The target was a KEOPS complex subunit from unclassified Candidatus Bathyarchaeota.

Target sequence: MAEARIRLTYEDEATARAVHEAISPDNYQAPEGIDVEAEREGAMLRIRVKTRRLRSLLPTLDDLLACVQAAERALEAVEGRKI

Starting nanobody, numbered sequentially along the chain: QVQLQESGGGLVQAGGSLRLSCAASERSSSIANMGWFRQGPGKEREFAAAIQLSDGKTYYADSVKGRFTISRDNDKNTVYLQMNSLKPDDTAVYYCAADNGPYPGGILWIEDEVYWGQGTQVTVSS

In silico complex, binder last:
């Protein structure tokens, strides 16, 4: 069992809410043997990624961060904000 | 190898003030942000404040906004945390942190890759 802990600090709560929603279970389905938990407090996200095998951790983290960045870019396009 | 050294912790009465300092042994070009996390009794480590080294942009947890001010001295590779109007809930070990690179749109802390200080105890008595 391997774990990574990630925190994202944003300028505003709206960005944190959008990213949190994008990686919620309704919008992000973790593969078998992978657990992703996310909590938001204001403009901060705390994310824990747990994998059954250590070798799966970095690829999983890369995939998760790609989803996060896609949400960040999507918010920028709708609001006209540059990230 | 970056080493972070905190100082300035101690015991203070509620309503009081403390100033924490964190000095980096060297400035790595990969460090984009420096800041402070804290861990209260029986709690997980939580974000308190950070400053972006390139332009001085600051970030604060909601729990400390208006009471804490982070600042920097780039000439000395040092950041400061001025803590005013301290409350018993601010009691924690305060850890200096430096990240491993810039992240568009905010700060990304990968905890296993963050440079951490040894921590300094802040105790606020009621």
């Amino acid at each position: 069992m391997a774990e990574a802990r990630i925190r994202l600090t944003y300028e505003d709560e709206a960005t944190a809410r959008a990213v949190h929603e994008a990686i919620s279970p309704d919008n992000y389905q973790a593969p078998e043997g992978i657990d992703v938990e996310a909590e938001r407090e204001g403009a901060m996200l705390r994310i824990r990624v747990k994998t059954r095998r250590l070798r799966s951790l970095l690829p999983t983290l890369d995939d998760l961060l790609a989803c996060v960045q896609a949400a960040e870019r999507a918010l920028e396009a709708v609001e006209g904000r540059k990230i | 190898q970056v080493q972070l050294q905190e100082s300035g912790g101690g015991l203070v009465q509620a309503g009081g003030s403390l100033r924490l300092s964190c000095a980096a042994s060297e400035r790595s070009s990969s460090i984009a942000n420096m800041g402070w996390f804290r861990q209260g009794p029986g709690k997980e480590r939580e974000f308190a404040a950070a400053i972006q080294l390139s332009d001085g942009k600051t970030y604060y947890a909601d729990s400390v906004k208006g009471r804490f001010t982070i600042s920097r001295d780039n000439d000395k590779n040092t950041v400061y945390l001025q803590m005013n109007s301290l409350k018993p809930d601010d009691t924690a070990v305060y850890y200096c942190a430096a990240d491993n690179g810039p992240y568009p749109g905010g700060i990304l802390w990968i905890e296993d890759e963050v440079y951490w200080g040894q921590g300094t105890q802040v105790t606020v008595s009621s």

All structures and shifts in binding were predicted, not measured.

The K57R/Y103W variant was predicted to bind the target better than the starting design, and it became the template. In CDR2, Arg57 kept the lysine's salt bridge to target Glu11. In CDR3, Trp103 kept the tyrosine's contacts with target Leu8, Gln69 and Glu72, including the hydrogen bond to Glu72, and also reached Leu65 and Val68. The larger ring plausibly covered more hydrophobic surface, though neither change was tested alone.

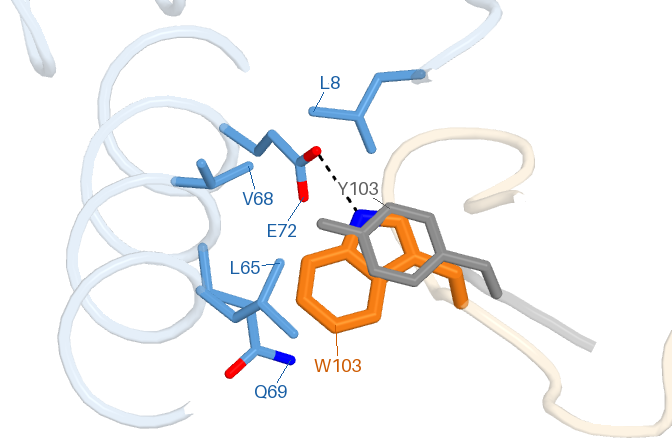
Y103W beside target Leu8, Leu65, Val68, Gln69 and Glu72, with the old side chain gray, the new one orange and target residues blue. Only one of the repeated predictions is pictured each time, with dashes for its possible hydrogen bonds; a bond that most other predictions lack is treated as absent in the text.

Once I110T/E111S was made, the predicted interaction was badly undermined, and no reliable bound structure emerged. In the template's CDR3, Ile110 only grazed target Arg5, but Glu111 lay against it, shared a backbone hydrogen bond with it and formed a salt bridge to target Arg7. Serine could not supply that charge, a likely cost.

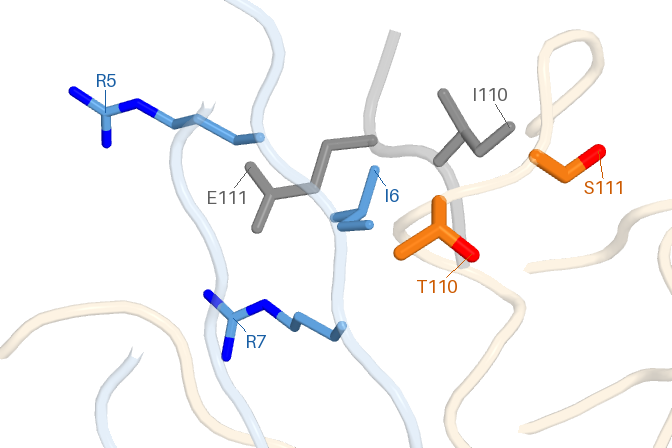
I110T/E111S overlaid on the template's pose, near target Arg5, Ile6 and Arg7.

According to the prediction, G105H/G106M made the binder far worse at holding the target, leaving its position uncertain. These CDR3 glycines had only brushed target Thr9, Tyr10 and Glu72. Glycine permits turns that other residues resist, so bulky replacements may have distorted or crowded the loop.

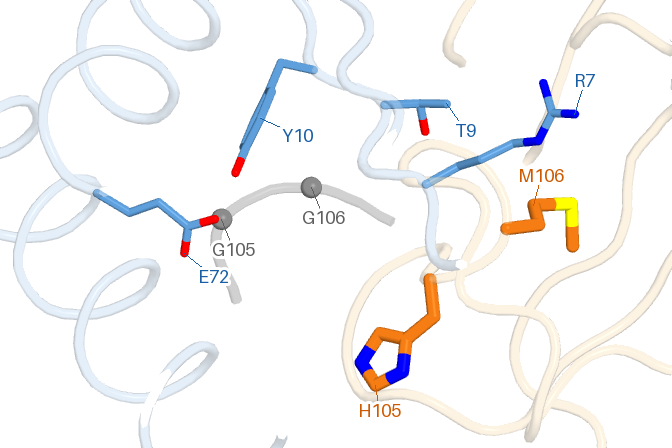
G105H/G106M overlaid on the template's pose, near target Arg7, Thr9, Tyr10 and Glu72.

Put simply, Y59R/G105A was expected to make the binder stick much less tightly, and it gave no dependable complex. Binder Tyr59, in CDR2, had rested across target Thr9, Tyr10 and Glu11. Either losing that flat ring or adding a methyl group at binder position 105 could have been responsible.

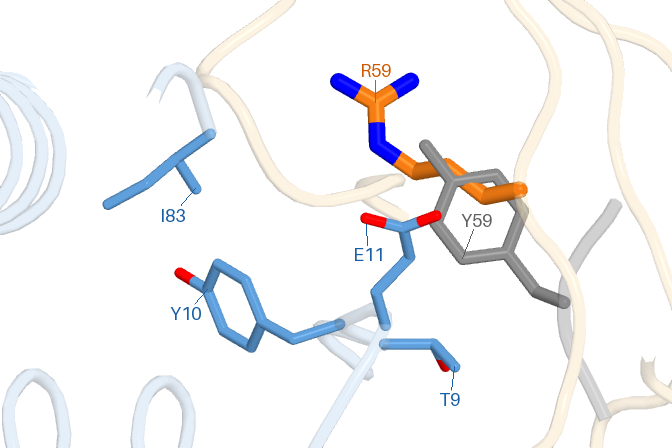
Y59R near target Thr9, Tyr10, Glu11 and Ile83.

Next came W109Q/E111R, and the prediction was sharply reduced binding with no trustworthy placement. Binder Trp109 had lain against target Arg7 and hydrogen-bonded to it, backbone to backbone. Glutamine removed an aromatic face well suited to arginine, while Arg111 would have brought positive charge toward target Arg5 and Arg7.

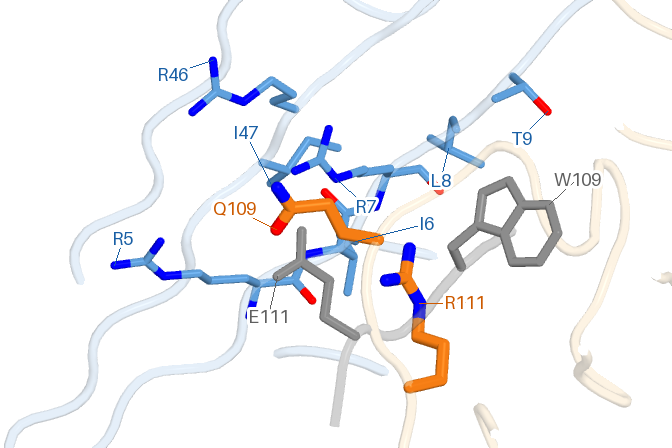
W109Q/E111R overlaid on the template's pose, near target Arg5, Ile6, Arg7, Leu8 and Thr9.

The G105A/I107L variant was modelled as a far worse binder than the template, without a settled pose. Binder Ile107 had made a backbone hydrogen bond with target Thr9. Leucine has the same backbone atoms, but lacks the β-branching that favors extended strands. That difference, or the lost glycine, may have unsettled the loop.

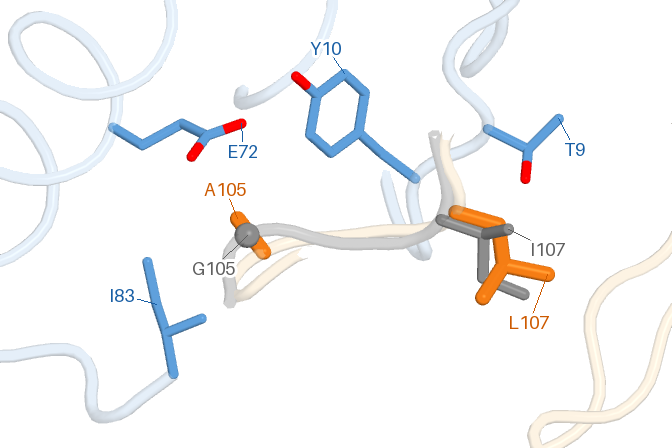
G105A/I107L near target Thr9, Tyr10, Glu72 and Ile83.

With W103H/L108W in place, the computed interaction was greatly weakened. Binder Leu108 had touched target Leu8 and Leu65. Trp108 kept those contacts and took over Trp103's other partners, Val68, Gln69 and Glu72, even the hydrogen bond, while His103 made no lasting contact. One large ring apparently could not replace two residues sharing the patch.

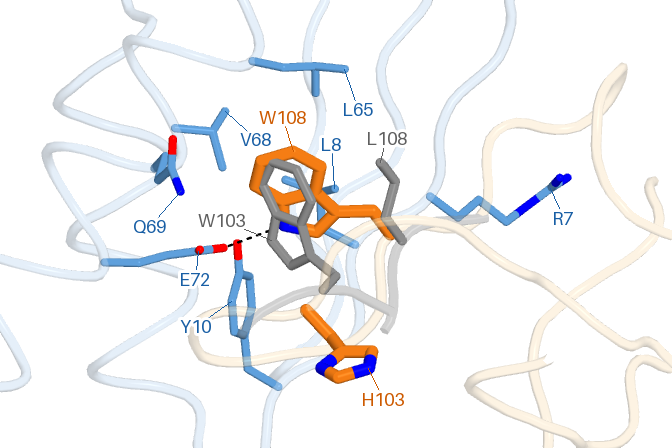
W103H/L108W near target Leu8, Leu65, Val68, Gln69 and Glu72.

By the prediction, Y59M/I107S left the binder much poorer at holding the target, with no convincing bound arrangement. Methionine removed the binder's ring beside target Tyr10, and serine may have held the backbone less firmly opposite target Thr9.

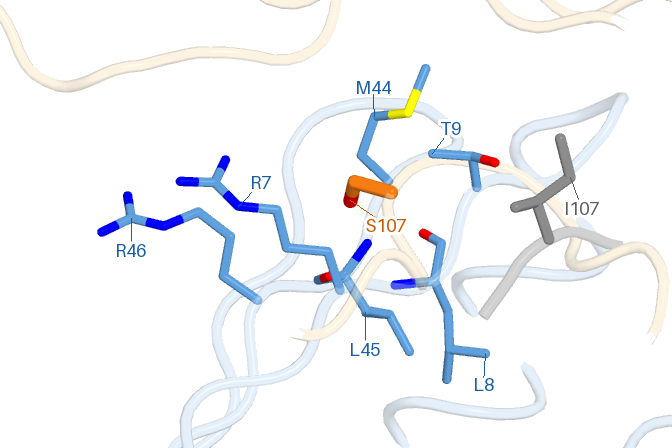
I107S overlaid on the template's pose, near target Arg7, Leu8, Thr9 and Met44.

D99N/D112S was predicted to make the binder stick more tightly, and this variant became the template. Both positions lay in CDR3. Asp99 had no stable target contact and Asp112 only skimmed target Glu3, and neither replacement engaged the target. Removing two negative charges may have eased repulsion, but the contacts did not explain the gain.

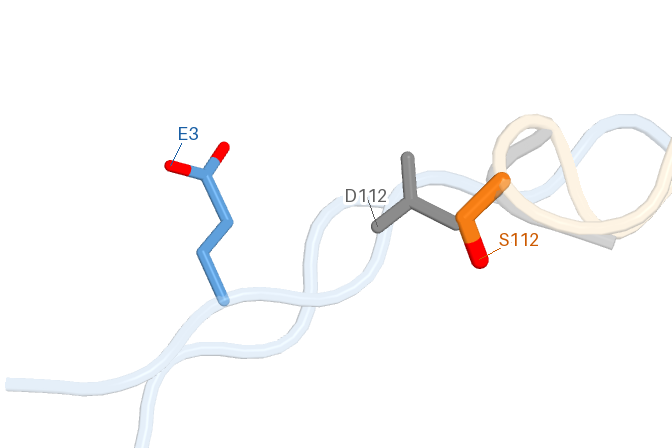
D112S near target Glu3.

For Y59L/L108I, the predicted call was a large drop in binding. Binder Leu59 still touched target Tyr10 and Glu11 and added Thr9. Ile108 kept target Leu8 and Leu65 but lost Ile6. Binder Trp103 also lost target Leu8, and framework Phe47 lost target Met44, suggesting that modest differences in shape had disturbed the wider fit.

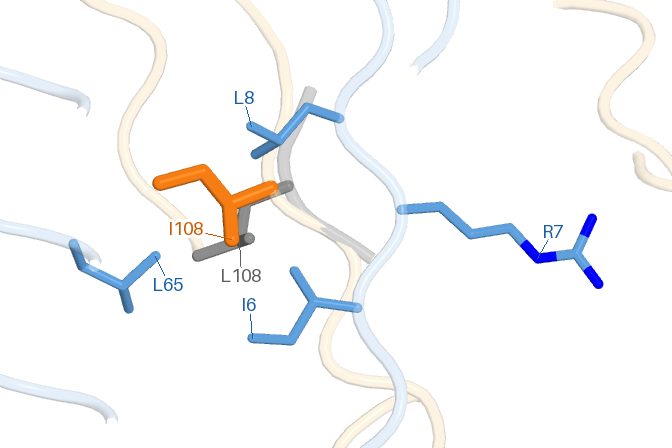
L108I near target Ile6, Arg7, Leu8 and Leu65.

The T58M/L108F variant was computed to be a much poorer binder than the template. In CDR2, Met58 gave up the threonine's faint contact with target Glu11. Phe108 reached the same target residues as leucine, Ile6, Leu8 and Leu65, but binder Trp103 lost Leu8. The extra bulk may have displaced its neighbor.

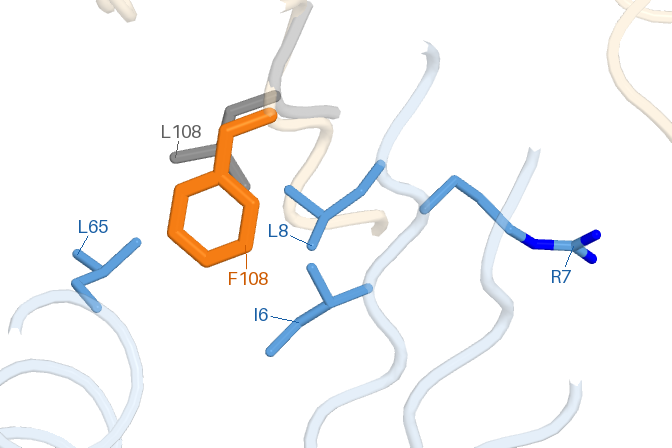
L108F near target Ile6, Arg7, Leu8 and Leu65.

Once Y59R/E111L was made, the modelled interaction was severely undermined, and the binder could not be placed reliably. The pair removed both the ring against target Tyr10 and Glu11 and the carboxylate paired with target Arg7. Leucine offered nothing to balance that arginine's charge.

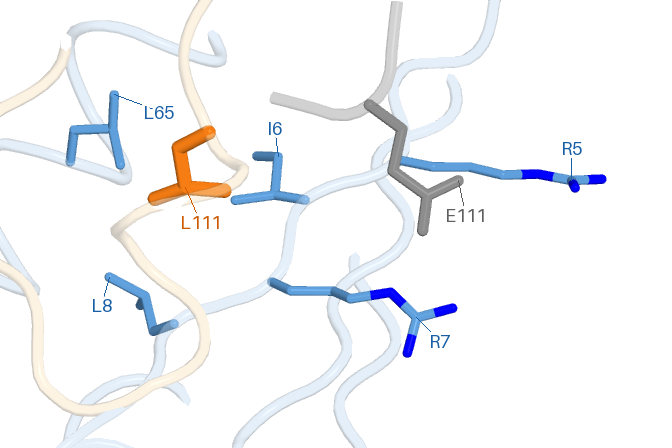
E111L overlaid on the template's pose, near target Arg5, Ile6 and Arg7.

According to the prediction, D55G/W103Y made the binder worse at holding the target. CDR2 position 55 had no persistent contact before or after. Tyr103 kept the hydrogen bond to target Glu72 but fell short of Leu65, a possible cost. Binder Asp62 also no longer sat near the like charge of target Glu13, but any relief was evidently insufficient.

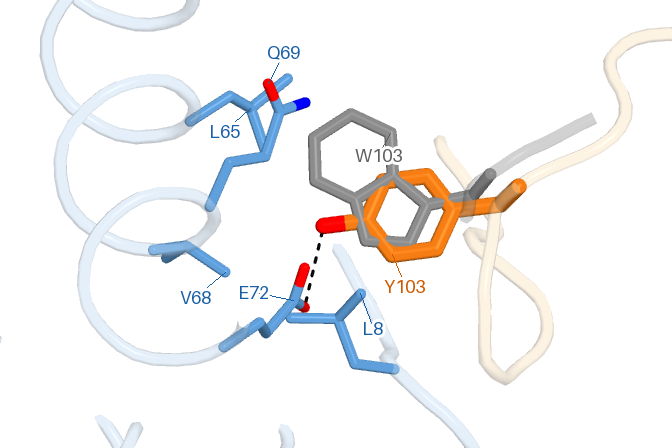
W103Y near target Leu8, Leu65, Val68, Gln69 and Glu72.

Put simply, Q52K/N100R was expected to tighten binding, and it was carried forward as the template. Neither position, in CDR2 and CDR3 respectively, held a target contact before or after. However, binder Arg57 gained hydrogen bonds to the backbone of target Lys82 and Ile83, despite approaching the positive Arg81. The benefit was presumably indirect, through loop shape or overall charge.

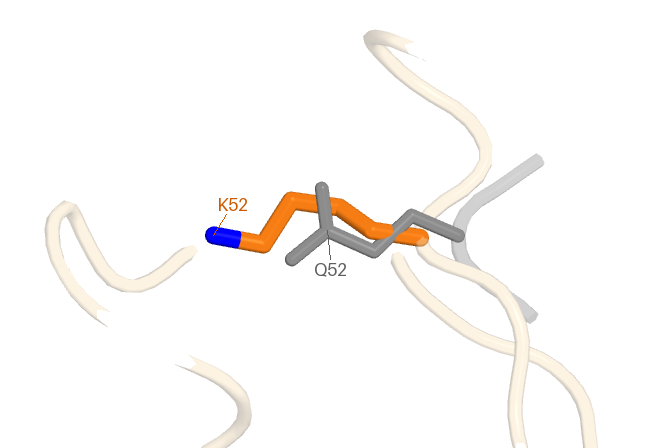
Q52K, with no target residue close enough to be drawn.

Next came R57K/W103Y, with predicted binding about equal to that of the template, which was retained. Lys57 kept the salt bridge to target Glu11, losing both the bonds to Lys82 and Ile83 and the unfavorable approach to Arg81. Tyr103 lost target Leu65 and Val68, and binder Gly105 lost a backbone hydrogen bond to target Glu72. That restoring both original residues cost so little cautioned against crediting individual contacts.

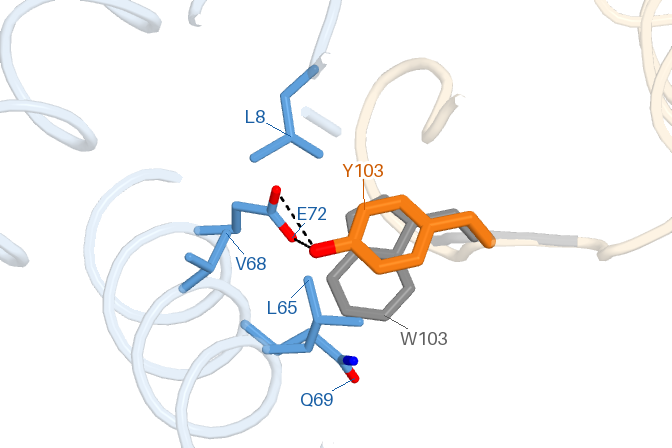
W103Y beside target Leu8, Leu65, Val68, Gln69 and Glu72.

The R57L/L108F variant was a far worse predicted binder than the template. Leu57 touched target Glu11 but could form neither the salt bridge nor the arginine's hydrogen bonds. Phe108 kept the leucine's partners, while binder Trp103 lost target Val68 and Glu72, again suggesting crowding. New links from binder Glu44 to target Arg5 and from binder Gly106 to target Glu72 did not compensate.

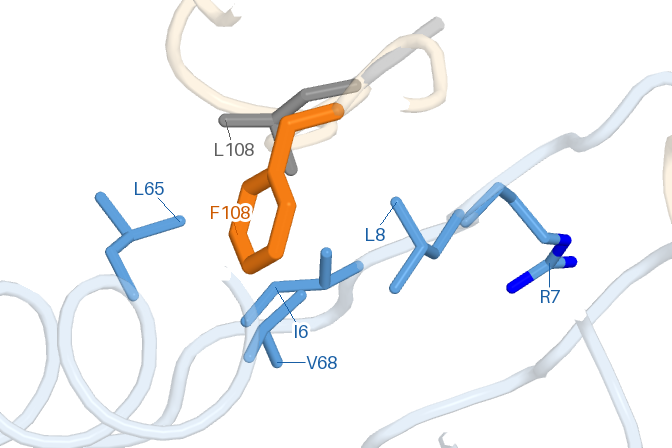
L108F near target Ile6, Arg7, Leu8, Leu65 and Val68.

With R57G/Y59F made, the computed interaction was weakened. Binder Gly57 lost all the arginine's contacts, whereas Phe59 kept target Tyr10 and Glu11 and added Thr9. Binder Pro104 and Gly105 also let go of target Gln69 and Glu72. Since the ring stayed in contact, the missing arginine seemed the likelier cause.

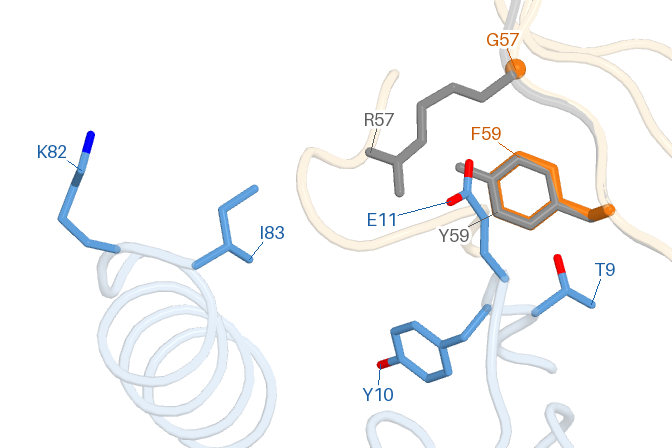
R57G/Y59F near target Thr9, Tyr10, Glu11, Lys82 and Ile83.

By the prediction, I107S/L108F made the binder far less able to hold the target, and no credible complex resulted. Serine may have loosened the backbone pairing with target Thr9, while phenylalanine added bulk where leucine had fitted against target Ile6, Leu8 and Leu65.

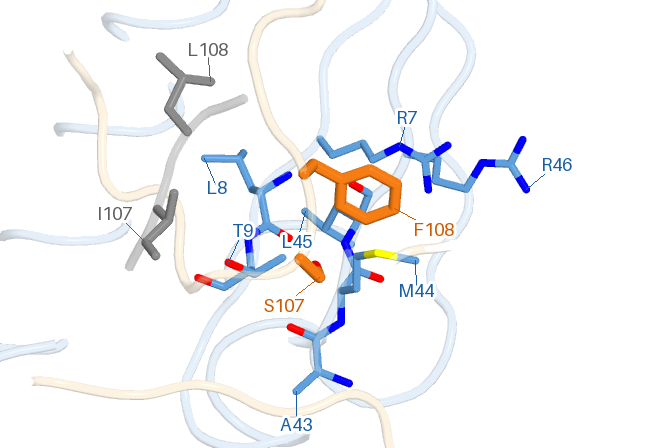
I107S/L108F overlaid on the template's pose, near target Arg7, Leu8, Thr9 and Met44.

I107Q/E111Q was expected to make the binder stick far less tightly, and its bound position was unresolved. Gln111 resembled glutamate in shape but lacked the charge for target Arg7, and Gln107 removed the β-branched residue opposite target Thr9. Either could have destabilized the pairing.

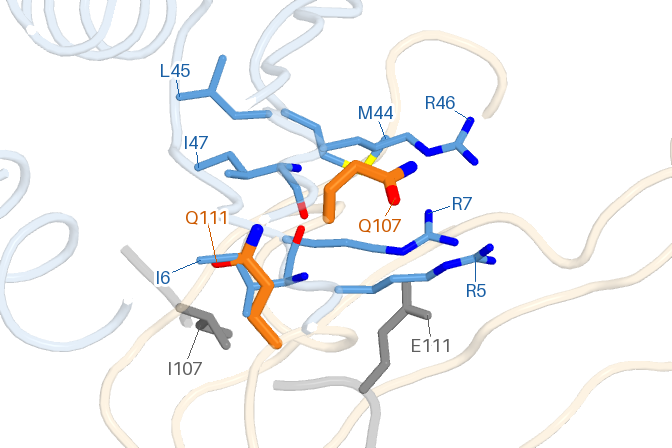
I107Q/E111Q overlaid on the template's pose, near target Arg5, Ile6, Arg7 and Met44.

The best design overall combined K57R/Y103W, D99N/D112S and Q52K/N100R. It was predicted to bind far better than the start, with a confidently modelled interface.

Final sequence: QVQLQESGGGLVQAGGSLRLSCAASERSSSIANMGWFRQGPGKEREFAAAIKLSDGRTYYADSVKGRFTISRDNDKNTVYLQMNSLKPDDTAVYYCAANRGPWPGGILWIESEVYWGQGTQVTVSS

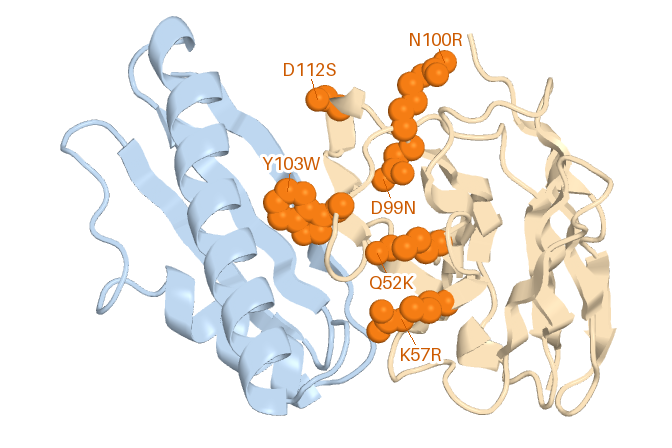
The whole final complex, with the target pale blue, the binder pale orange and side chains that differ from the start as orange spheres.

The predictions favored a binder whose CDR3 ran along the target's strand, with Ile107, Trp109 and Glu111 making backbone hydrogen bonds to target Thr9, Arg7 and Arg5. They favored a β-branched residue at 107, an aromatic at 109, an acid at 111 and glycines at 105 and 106. Framework Phe37, Glu44, Arg45 and Phe47, none of them varied, supported this edge at target Arg7, Thr9, Met44 and Arg46.

For the target's hydrophobic patch around Ile6, Leu8, Leu65 and Val68, they favored leucine at binder position 108 beside a ring at 103 able to hydrogen-bond to target Glu72, with tryptophan perhaps ahead of tyrosine. Near target Tyr10 and Glu11, they favored a positive residue at binder position 57 and an aromatic at 59. Fewer acids and more bases at peripheral binder positions also accompanied gains.

The predictions disfavored enlarging or reshaping binder Leu108, replacing the loop glycines or Ile107, and removing the charge at 57 or 111. Because changes always came in pairs, each of these preferences remained an inference.